Fitting a helical minibinder to a blue copper domain protein

A binding site that mixes exposed hydrophobic side chains with charged ones poses a chemical problem: the binder must cover the greasy surface without stripping water from polar groups that then find no partner. Our target, a blue (type 1) copper domain-containing protein from Pseudomonadota, offers such a site on its strands and loops. All structures and binding changes described here are computational predictions, not experimental observations.

The target sequence: MLFFIFHNFAKKTMKKVILFVVSLMLATSLAYAKKPHGPKAIEVKVSVGTQDGKMQFIPNNLTFKRGNYYKLVITNPSSVDHYFTSDALATHVFTRKVEVMDSKGETIAEIHGSIHDMELKPGVSVAWYFFPMTKGKNLKLYCHKKGHEAHGMVGTIDIVGSLK

The starting minibinder, 64 residues long: SEEEERQRQFEREARELLDKFDKKREEVKREAGKMSKEELKEAMKEVMRNYMRRFAKVEDKVDR

Backbone model:
Amino acid sequence: MLFFIFHNFAKKTMKKVILFVVSLMLATSLAYAKKPHGPKAIEVKVSVGTQDGKMQFIPNNLTFKRGNYYKLVITNPSSVDHYFTSDALATHVFTRKVEVMDSKGETIAEIHGSIHDMELKPGVSVAWYFFPMTKGKNLKLYCHKKGHEAHGMVGTIDIVGSLK
Amino acid sequence: SEEEERQRQFEREARELLDKFDKKREEVKREAGKMSKEELKEAMKEVMRNYMRRFAKVEDKVDR
């Protein structure tokens, strides 16, 4: 009885110490690996096309708030080239950068400037970092690939919010 | 943490800059009666370009 009580207490205490040390190591690894970066962006995801081959944006409505900083992750999960095209979004936001990512999610190219149109090959992901500056309602999003808009590959973008 | 403080500082600076952008746009709107439609459009584009440059400086500062 007493031996089993001490054994279980020691196991429970060792699990707590291991969990605390793992938590500390995770915290120190994050602190050690973290370099100062730009401001943290709110991540929003959208697909151009679907894995089963539909000509769609998923979701087909995106909403952004003025005063927030966004990372819009755009992925083509389909087997066909698709565009993310929005002249209206491009003229309503400050674009920090667009990062092109490899299959492991690592950045392999960085693009600067006002971005109106992006074509994504199958399996490609990009991250568009931007700050909305002006309000807009029902801003057009579509796929620029021949025939895709006509088949309903369209969406809308709303930029909401005022400062006061 | 230091990262959280930098995030809050960026959000504050970006918000202040957006406030100034809005005030500048309202100033241009108040002068709209003295402008052609094309002059107003160009004035608004210039305000946008000026503030895009200012935003870029804020983000470059944080990236350093």
């Amino acid at each position: 009885m007493l031996f089993f009580i001490f054994h279980n207490f020691a196991k429970k205490t060792m699990k707590k110490v291991i969990l605390f040390v793992v938590s500390l190591m995770l915290a120190t690894s994050l602190a050690y690996a973290k370099k100062p970066h730009g401001p943290k962006a709110i991540e929003v995801k959208v697909s151009v096309g679907t894995q089963d081959g539909k000509m769609q944006f998923i979701p087909n409505n995106l909403t952004f708030k003025r005063g927030n900083y966004y990372k819009l992750v755009i992925t083509n999960p389909s087997s066909v080239d698709h565009y993310f095209t929005s002249d209206a979004l491009a003229t309503h936001v400050f674009t920090r950068k667009v990062e092109v990512m490899d299959s492991k999610g690592e950045t392999i190219a960085e693009i600067h400037g006002s971005i109106h149109d992006m074509e994504l090959k199958p399996g490609v992901s990009v991250a568009w970092y931007f700050f909305p500056m002006t309000k807009g309602k029902n801003l057009k999003l579509y796929c620029h690939k021949k025939g895709h808009e006509a088949h309903g590959m369209v969406g809308t973008i709303d930029i909401v919010g005022s400062l006061k | 943490s230091e990262e959280e403080e930098r995030q809050r500082q960026f959000e504050r600076e970006a918000r202040e800059l957006l406030d100034k952008f809005d005030k500048k746009r309202e100033e241009v709107k108040r002068e709209a009666g003295k402008m052609s439609k094309e002059e107003l459009k160009e004035a608004m584009k210039e305000v946008m370009r000026n503030y895009m440059r200012r935003f870029a400086k804020v983000e470059d500062k944080v990236d350093r």

The binder meets the target with two helices. Each mutant is compared with the parent sequence, meaning the best design so far, and substitutions are always in the binder.

The first mutant combines D to R at position 19, in helix 1, with V to F at position 62, in helix 2. D19 only grazes target L163, while V62 rests on target P39. Predicted affinity rises sharply. R19 lies against target L163 and hydrogen bonds to the backbone of K164, while F62 makes only light contact with target G38 and P39. Binder R15 also moves from target L163 to hydrogen bond with G67 and N68. The gain cannot be assigned to either substitution alone, and both enter the parent sequence.

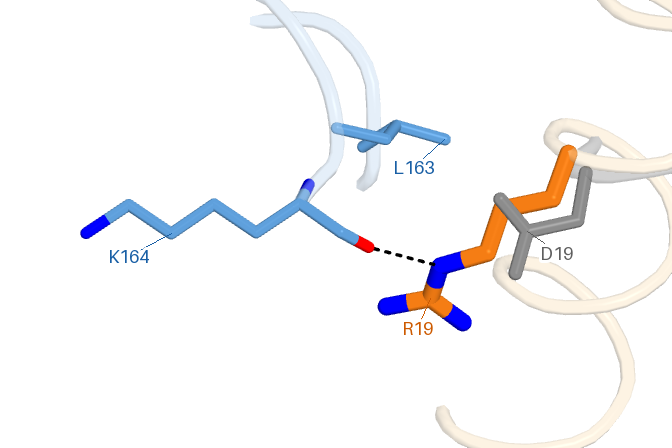
D to R at position 19, with the old side chain gray, the new one orange, and target L163 and K164 blue. Here and below, any dashes link polar atoms that lie close in one sampled model; the description keeps to bonds found in a majority of the models.

Next comes F to R at position 10, in helix 1, where the ring sits against target P39 and Y69. This mutant is expected to be a much weaker binder and is set aside. No reliable bound arrangement emerges, so its contacts are unknown. A flexible, charged chain is probably a poor replacement for a flat ring beside proline and tyrosine.

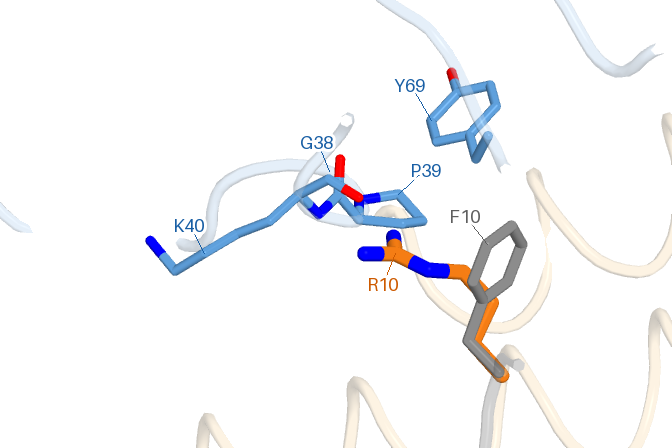
F to R at position 10, overlaid on the earlier design's pose, with target G38, P39, K40 and Y69.

In helix 2, M to K at position 52 replaces a methionine that touches target F94. Predicted binding is improved, and K52 is carried forward. The lysine keeps that contact, reaches target M133 and hydrogen bonds to the backbone of V93. Its carbon chain plausibly does the methionine's job while its amino group adds a polar anchor.

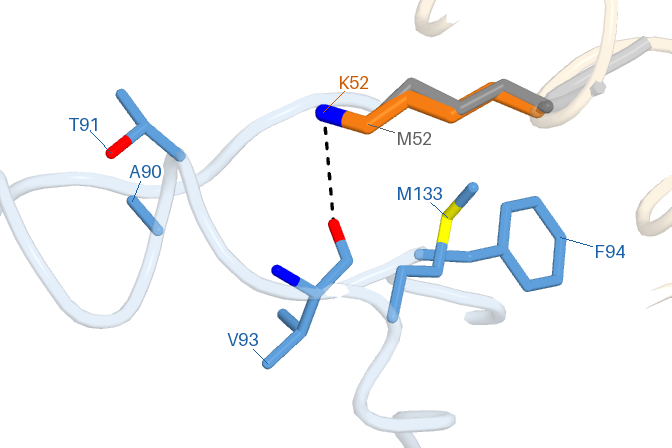
M to K at position 52, with target A90, T91, V93, F94 and M133.

With F to L at position 10, an aliphatic side chain replaces the ring that meets target P39 and Y69. Predicted affinity falls steeply, so F10 stays. Leucine reaches P39 but not Y69, and contacts from binder R15, F21 and E59 are also lost. Taken with the arginine result, this suggests that the position needs the size and flat face of an aromatic ring, beyond simple hydrophobicity.

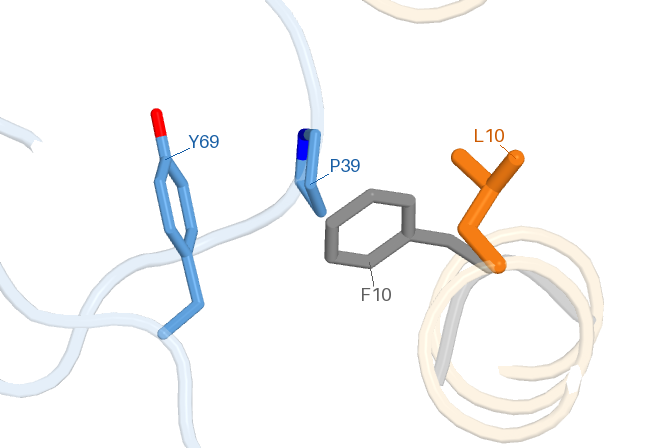
F to L at position 10, with target P39 and Y69.

Now consider E to F at position 59, in helix 2. The glutamate touches target P39 and forms a salt bridge with target R96. The substitution is expected to enhance affinity greatly, and it joins the parent sequence. F59 settles among target Y69, F94, R96 and F131. Binder D60 now pairs with target R96, although binder D63 loses its hydrogen bond to target G38. The ring likely fills an aromatic patch while a neighboring acid takes over the charge pairing.

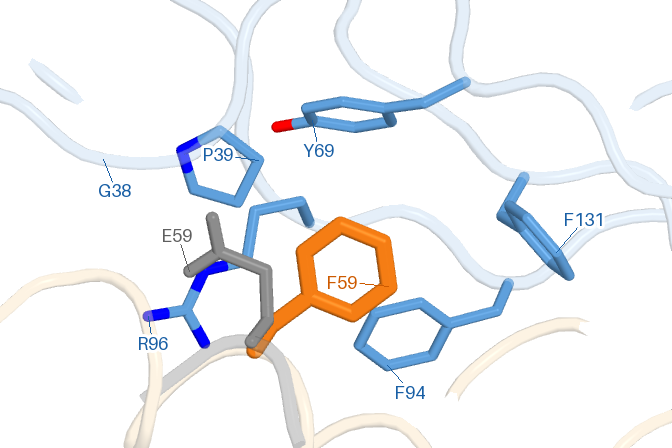
E to F at position 59, with target Y69, F94, R96 and F131.

Another mutant pairs F to M at position 55 with F to W at position 62, both in helix 2. F55 covers target F94, F131 and M133, and F62 by now leans on target P39. Predicted binding is essentially unchanged, and neither substitution is kept. M55 retains target F94 and F131 but loses M133, as does binder K52, while W62 stays on target P39. The replacements seem to preserve enough nonpolar contact.

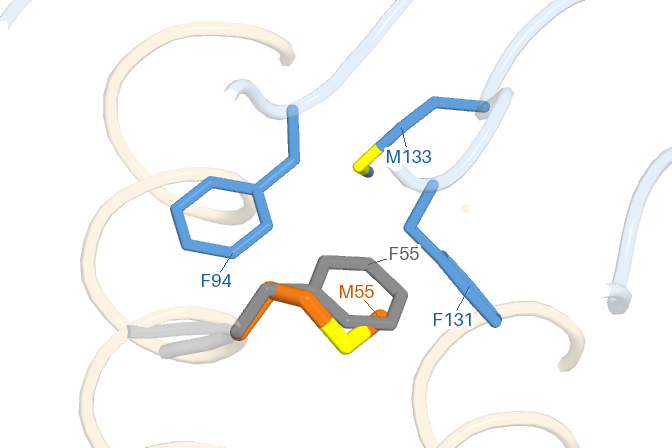
F to M at position 55, with target F94, F131 and M133.

L to F at position 18 enlarges a helix 1 residue nestled among target R66, F131, M133 and L163. Predicted binding is reduced, and the leucine remains. The ring gains target G67 but loses F131, while binder R15 parts from target G67 and binder F10 from target Y69. The larger, stiffer side chain probably fits this hollow less well.

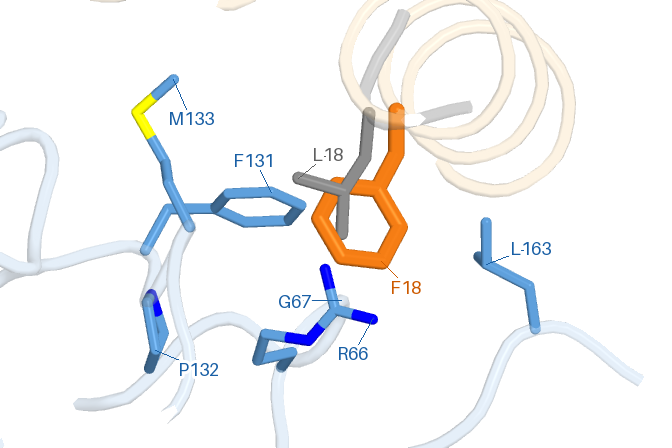
L to F at position 18, with target R66, G67, F131, M133 and L163.

F to I at position 55 removes the ring lying over target F94, F131 and M133. Predicted affinity holds about level, leaving the parent sequence as it is. Like methionine, isoleucine keeps F94 and F131 and gives up M133, so aromaticity appears unnecessary here. Binder F10 also loses target Y69, a hint that this contact alone does not explain the results at position 10.

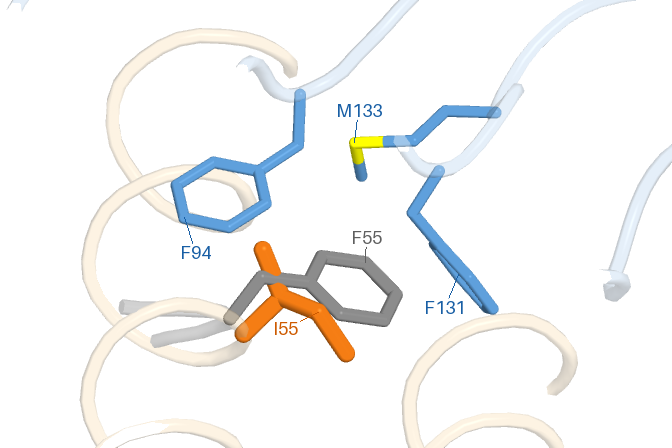
F to I at position 55, with target F94, F131 and M133.

L to K at position 18 comes together with Y to F at position 51. L18 contacts target R66, F131, M133 and L163, whereas Y51, in helix 2, just brushes target M133. The pair is expected to reduce affinity severely and is dropped. The complex is too uncertain for its contacts to be read. A positive charge amid hydrophobic residues and beside an arginine is the likelier cause, though the substitutions are not separated.

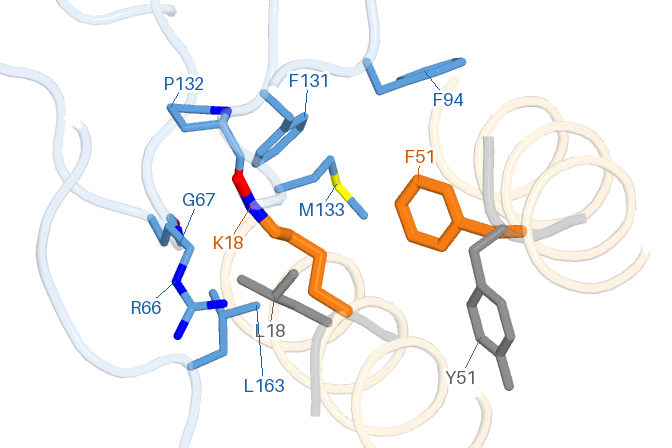
L to K at position 18 and Y to F at position 51, with target R66, F94, F131, M133 and L163.

Near the start of helix 1, E to G at position 3 removes an acid that forms a salt bridge with target K40. Predicted binding is about the same, and E3 stays. Glycine makes no lasting contact with the target. A salt bridge at the rim may be worth little because water competes for both charges.

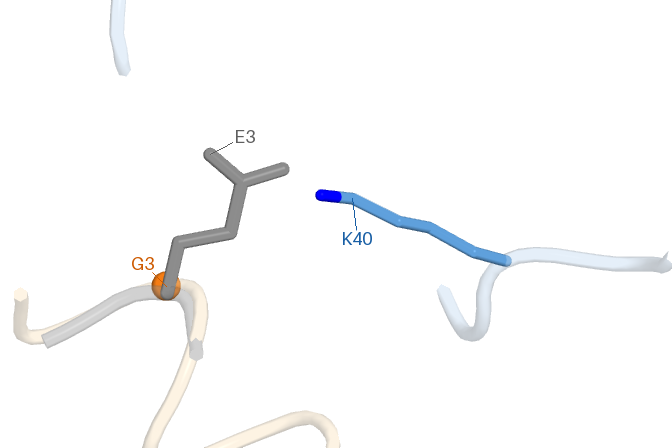
E to G at position 3, with target K40.

R to A at position 19 trims the side chain lying along target L163. Predicted affinity hardly moves, and the parent sequence keeps R19. Alanine only skims L163, so the long side chain seems dispensable. The first mutant's gain may instead come from F62 or from removing the aspartate.

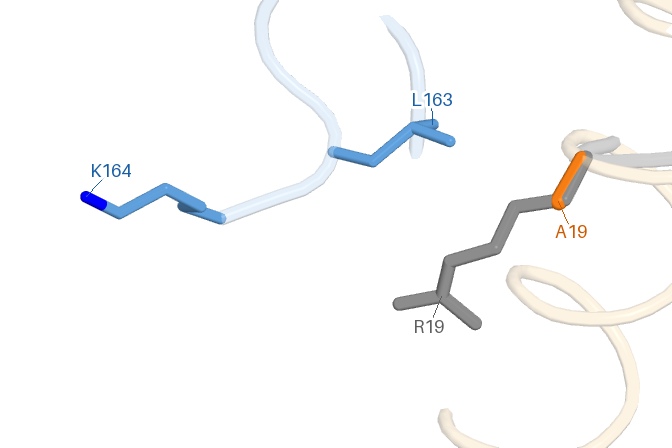
R to A at position 19, with target L163 and K164.

Take F to L at position 21 together with F to I at position 55. F21, in helix 1, touches target M133 and T134, and F55 touches target F94, F131 and M133. This mutant is expected to bind about as well as the parent sequence and is not adopted. L21 keeps only target M133, I55 keeps its predecessor's partners, and binder M48 shifts from target M133 to T134. The hydrophobic side chains here appear able to rearrange and compensate.

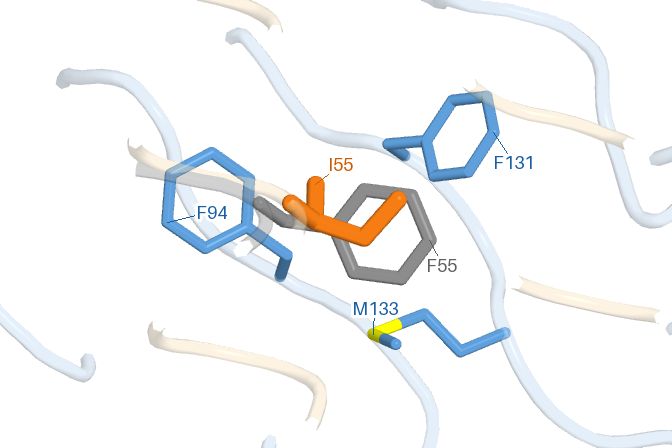
F to I at position 55 in the double mutant, with target F94, F131 and M133.

F to W at position 62, now on its own, widens the ring resting on target P39. Predicted binding is unchanged, so F62 is retained. Tryptophan touches the same proline, and its extra surface apparently finds nothing more to cover.

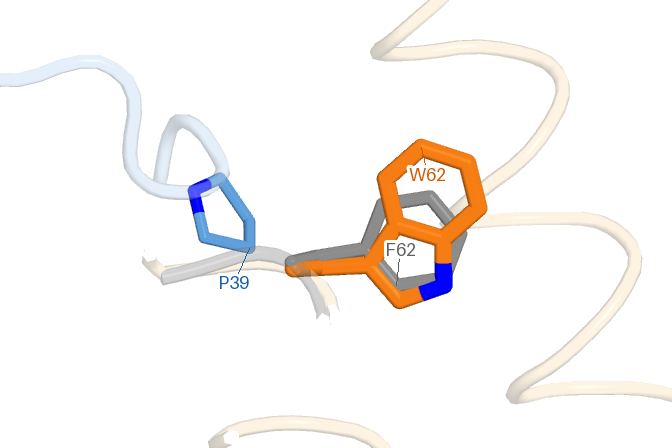
F to W at position 62, with target P39.

M to F at position 48 alters a helix 2 residue in contact with target M133. Little change in affinity is expected, and M48 remains. The ring touches target T134 instead, which looks like an even trade.

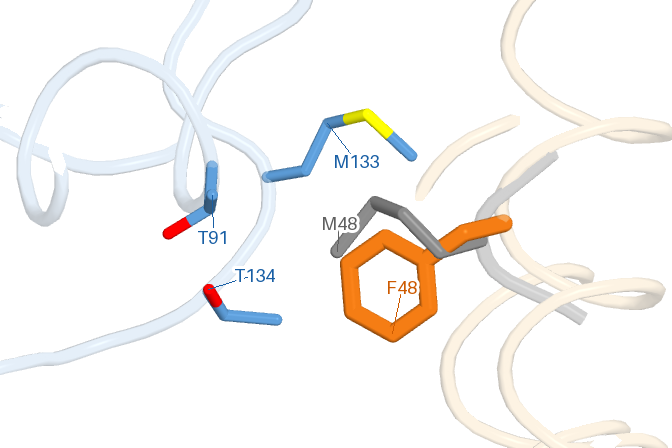
M to F at position 48, with target T91, M133 and T134.

In helix 1, R to K at position 15 exchanges an arginine that hydrogen bonds to target N68 and the backbone of G67. Predicted affinity is similar, and the arginine stays. Lysine lacks those bonds and only lightly meets target G67 and L163. The bonds probably add little beyond what water already supplies.

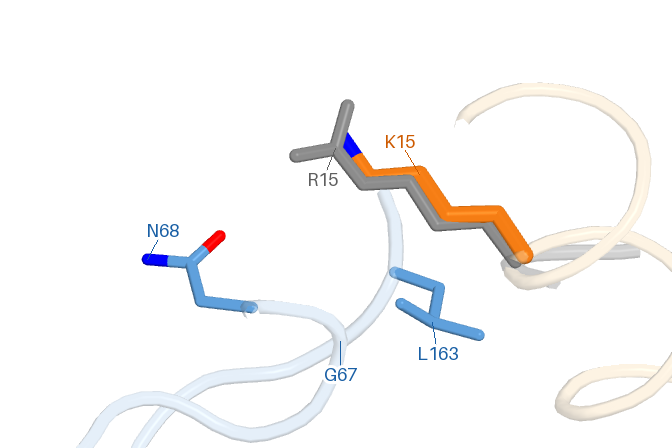
R to K at position 15, with target G67, N68 and L163.

F to M at position 21 is next combined with F to D at position 59. F21 lies on target M133 and T134, and F59 among target Y69, F94, R96 and F131. The mutant is expected to be a far weaker binder and is discarded. M21 keeps only target M133. D59 loses target Y69 and F131 and forms a salt bridge with R96, while binder D60 loses its own. Position 59 is the likelier source of the loss, since glutamate there also fares much worse than phenylalanine, but M21 may contribute.

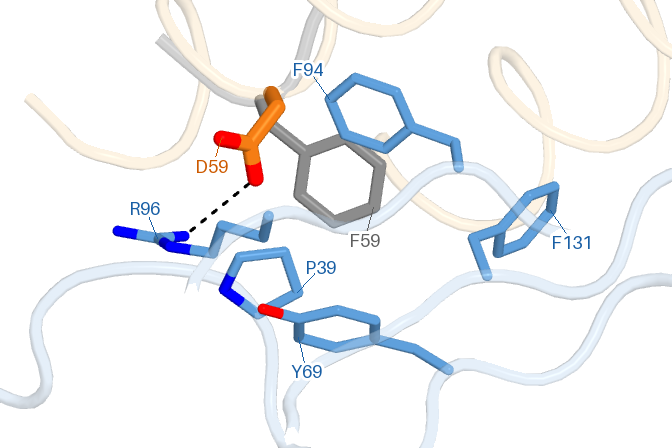
F to D at position 59, with target Y69, F94, R96 and F131.

F to L at position 55 again replaces the ring over target F94, F131 and M133. Predicted binding is effectively unchanged, and F55 is kept. Leucine reaches the same residues, consistent with a position that accepts hydrophobic side chains of several shapes.

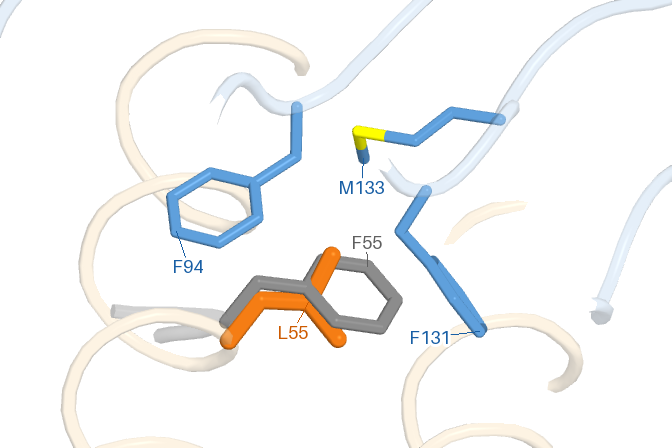
F to L at position 55, with target F94, F131 and M133.

A to V at position 14 enlarges a small helix 1 residue facing target F131. Predicted affinity neither rises nor falls appreciably, so alanine stays. Valine touches the same ring, suggesting room for a little more bulk but no reward for it.

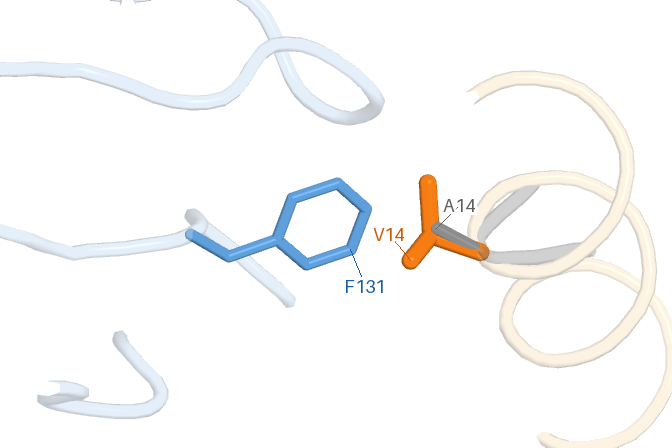
A to V at position 14, with target F131.

The best design overall carries R19, K52, F59 and F62, and is expected to be a much stronger binder than the start. Its interface is modelled with confidence.

Its sequence: SEEEERQRQFEREARELLRKFDKKREEVKREAGKMSKEELKEAMKEVMRNYKRRFAKVFDKFDR

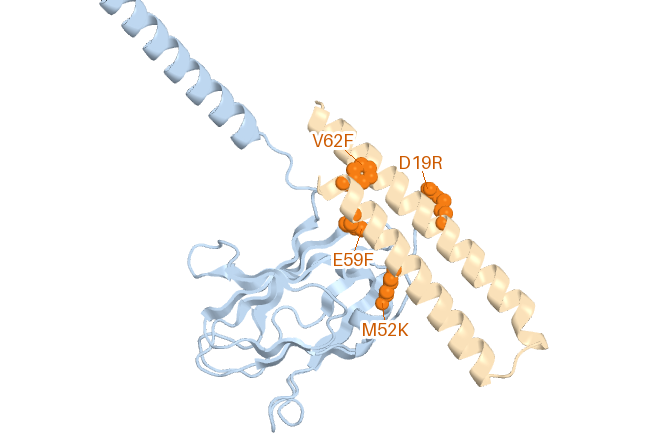
The whole final complex, with the target pale blue, the binder pale orange and the side chains that differ from the start as orange spheres.

For this target, the predictions favor a well-fitted hydrophobic center carried by binder positions 10, 18 and 59. They prefer phenylalanine at 10 against target P39 and Y69, leucine at 18 among target F131, M133 and L163, and phenylalanine at 59 against target Y69, F94 and F131. Lysine is favored over methionine at 52, where it can both cover target F94 and reach the backbone. Nearby, binder D60 and D63 pair with target R96, and binder D22 with target R66, though these acids are never varied.

The predictions are more permissive elsewhere, accepting several hydrophobic side chains at binder position 55, either ring tried at 62, and the replacements tried at 14 and 48. The contacts made by binder E3, R15 and R19 each appear dispensable. The choices to avoid are leucine or arginine at 10, a bulky ring or probably a charge at 18, and an acid at 59, even one that forms a salt bridge.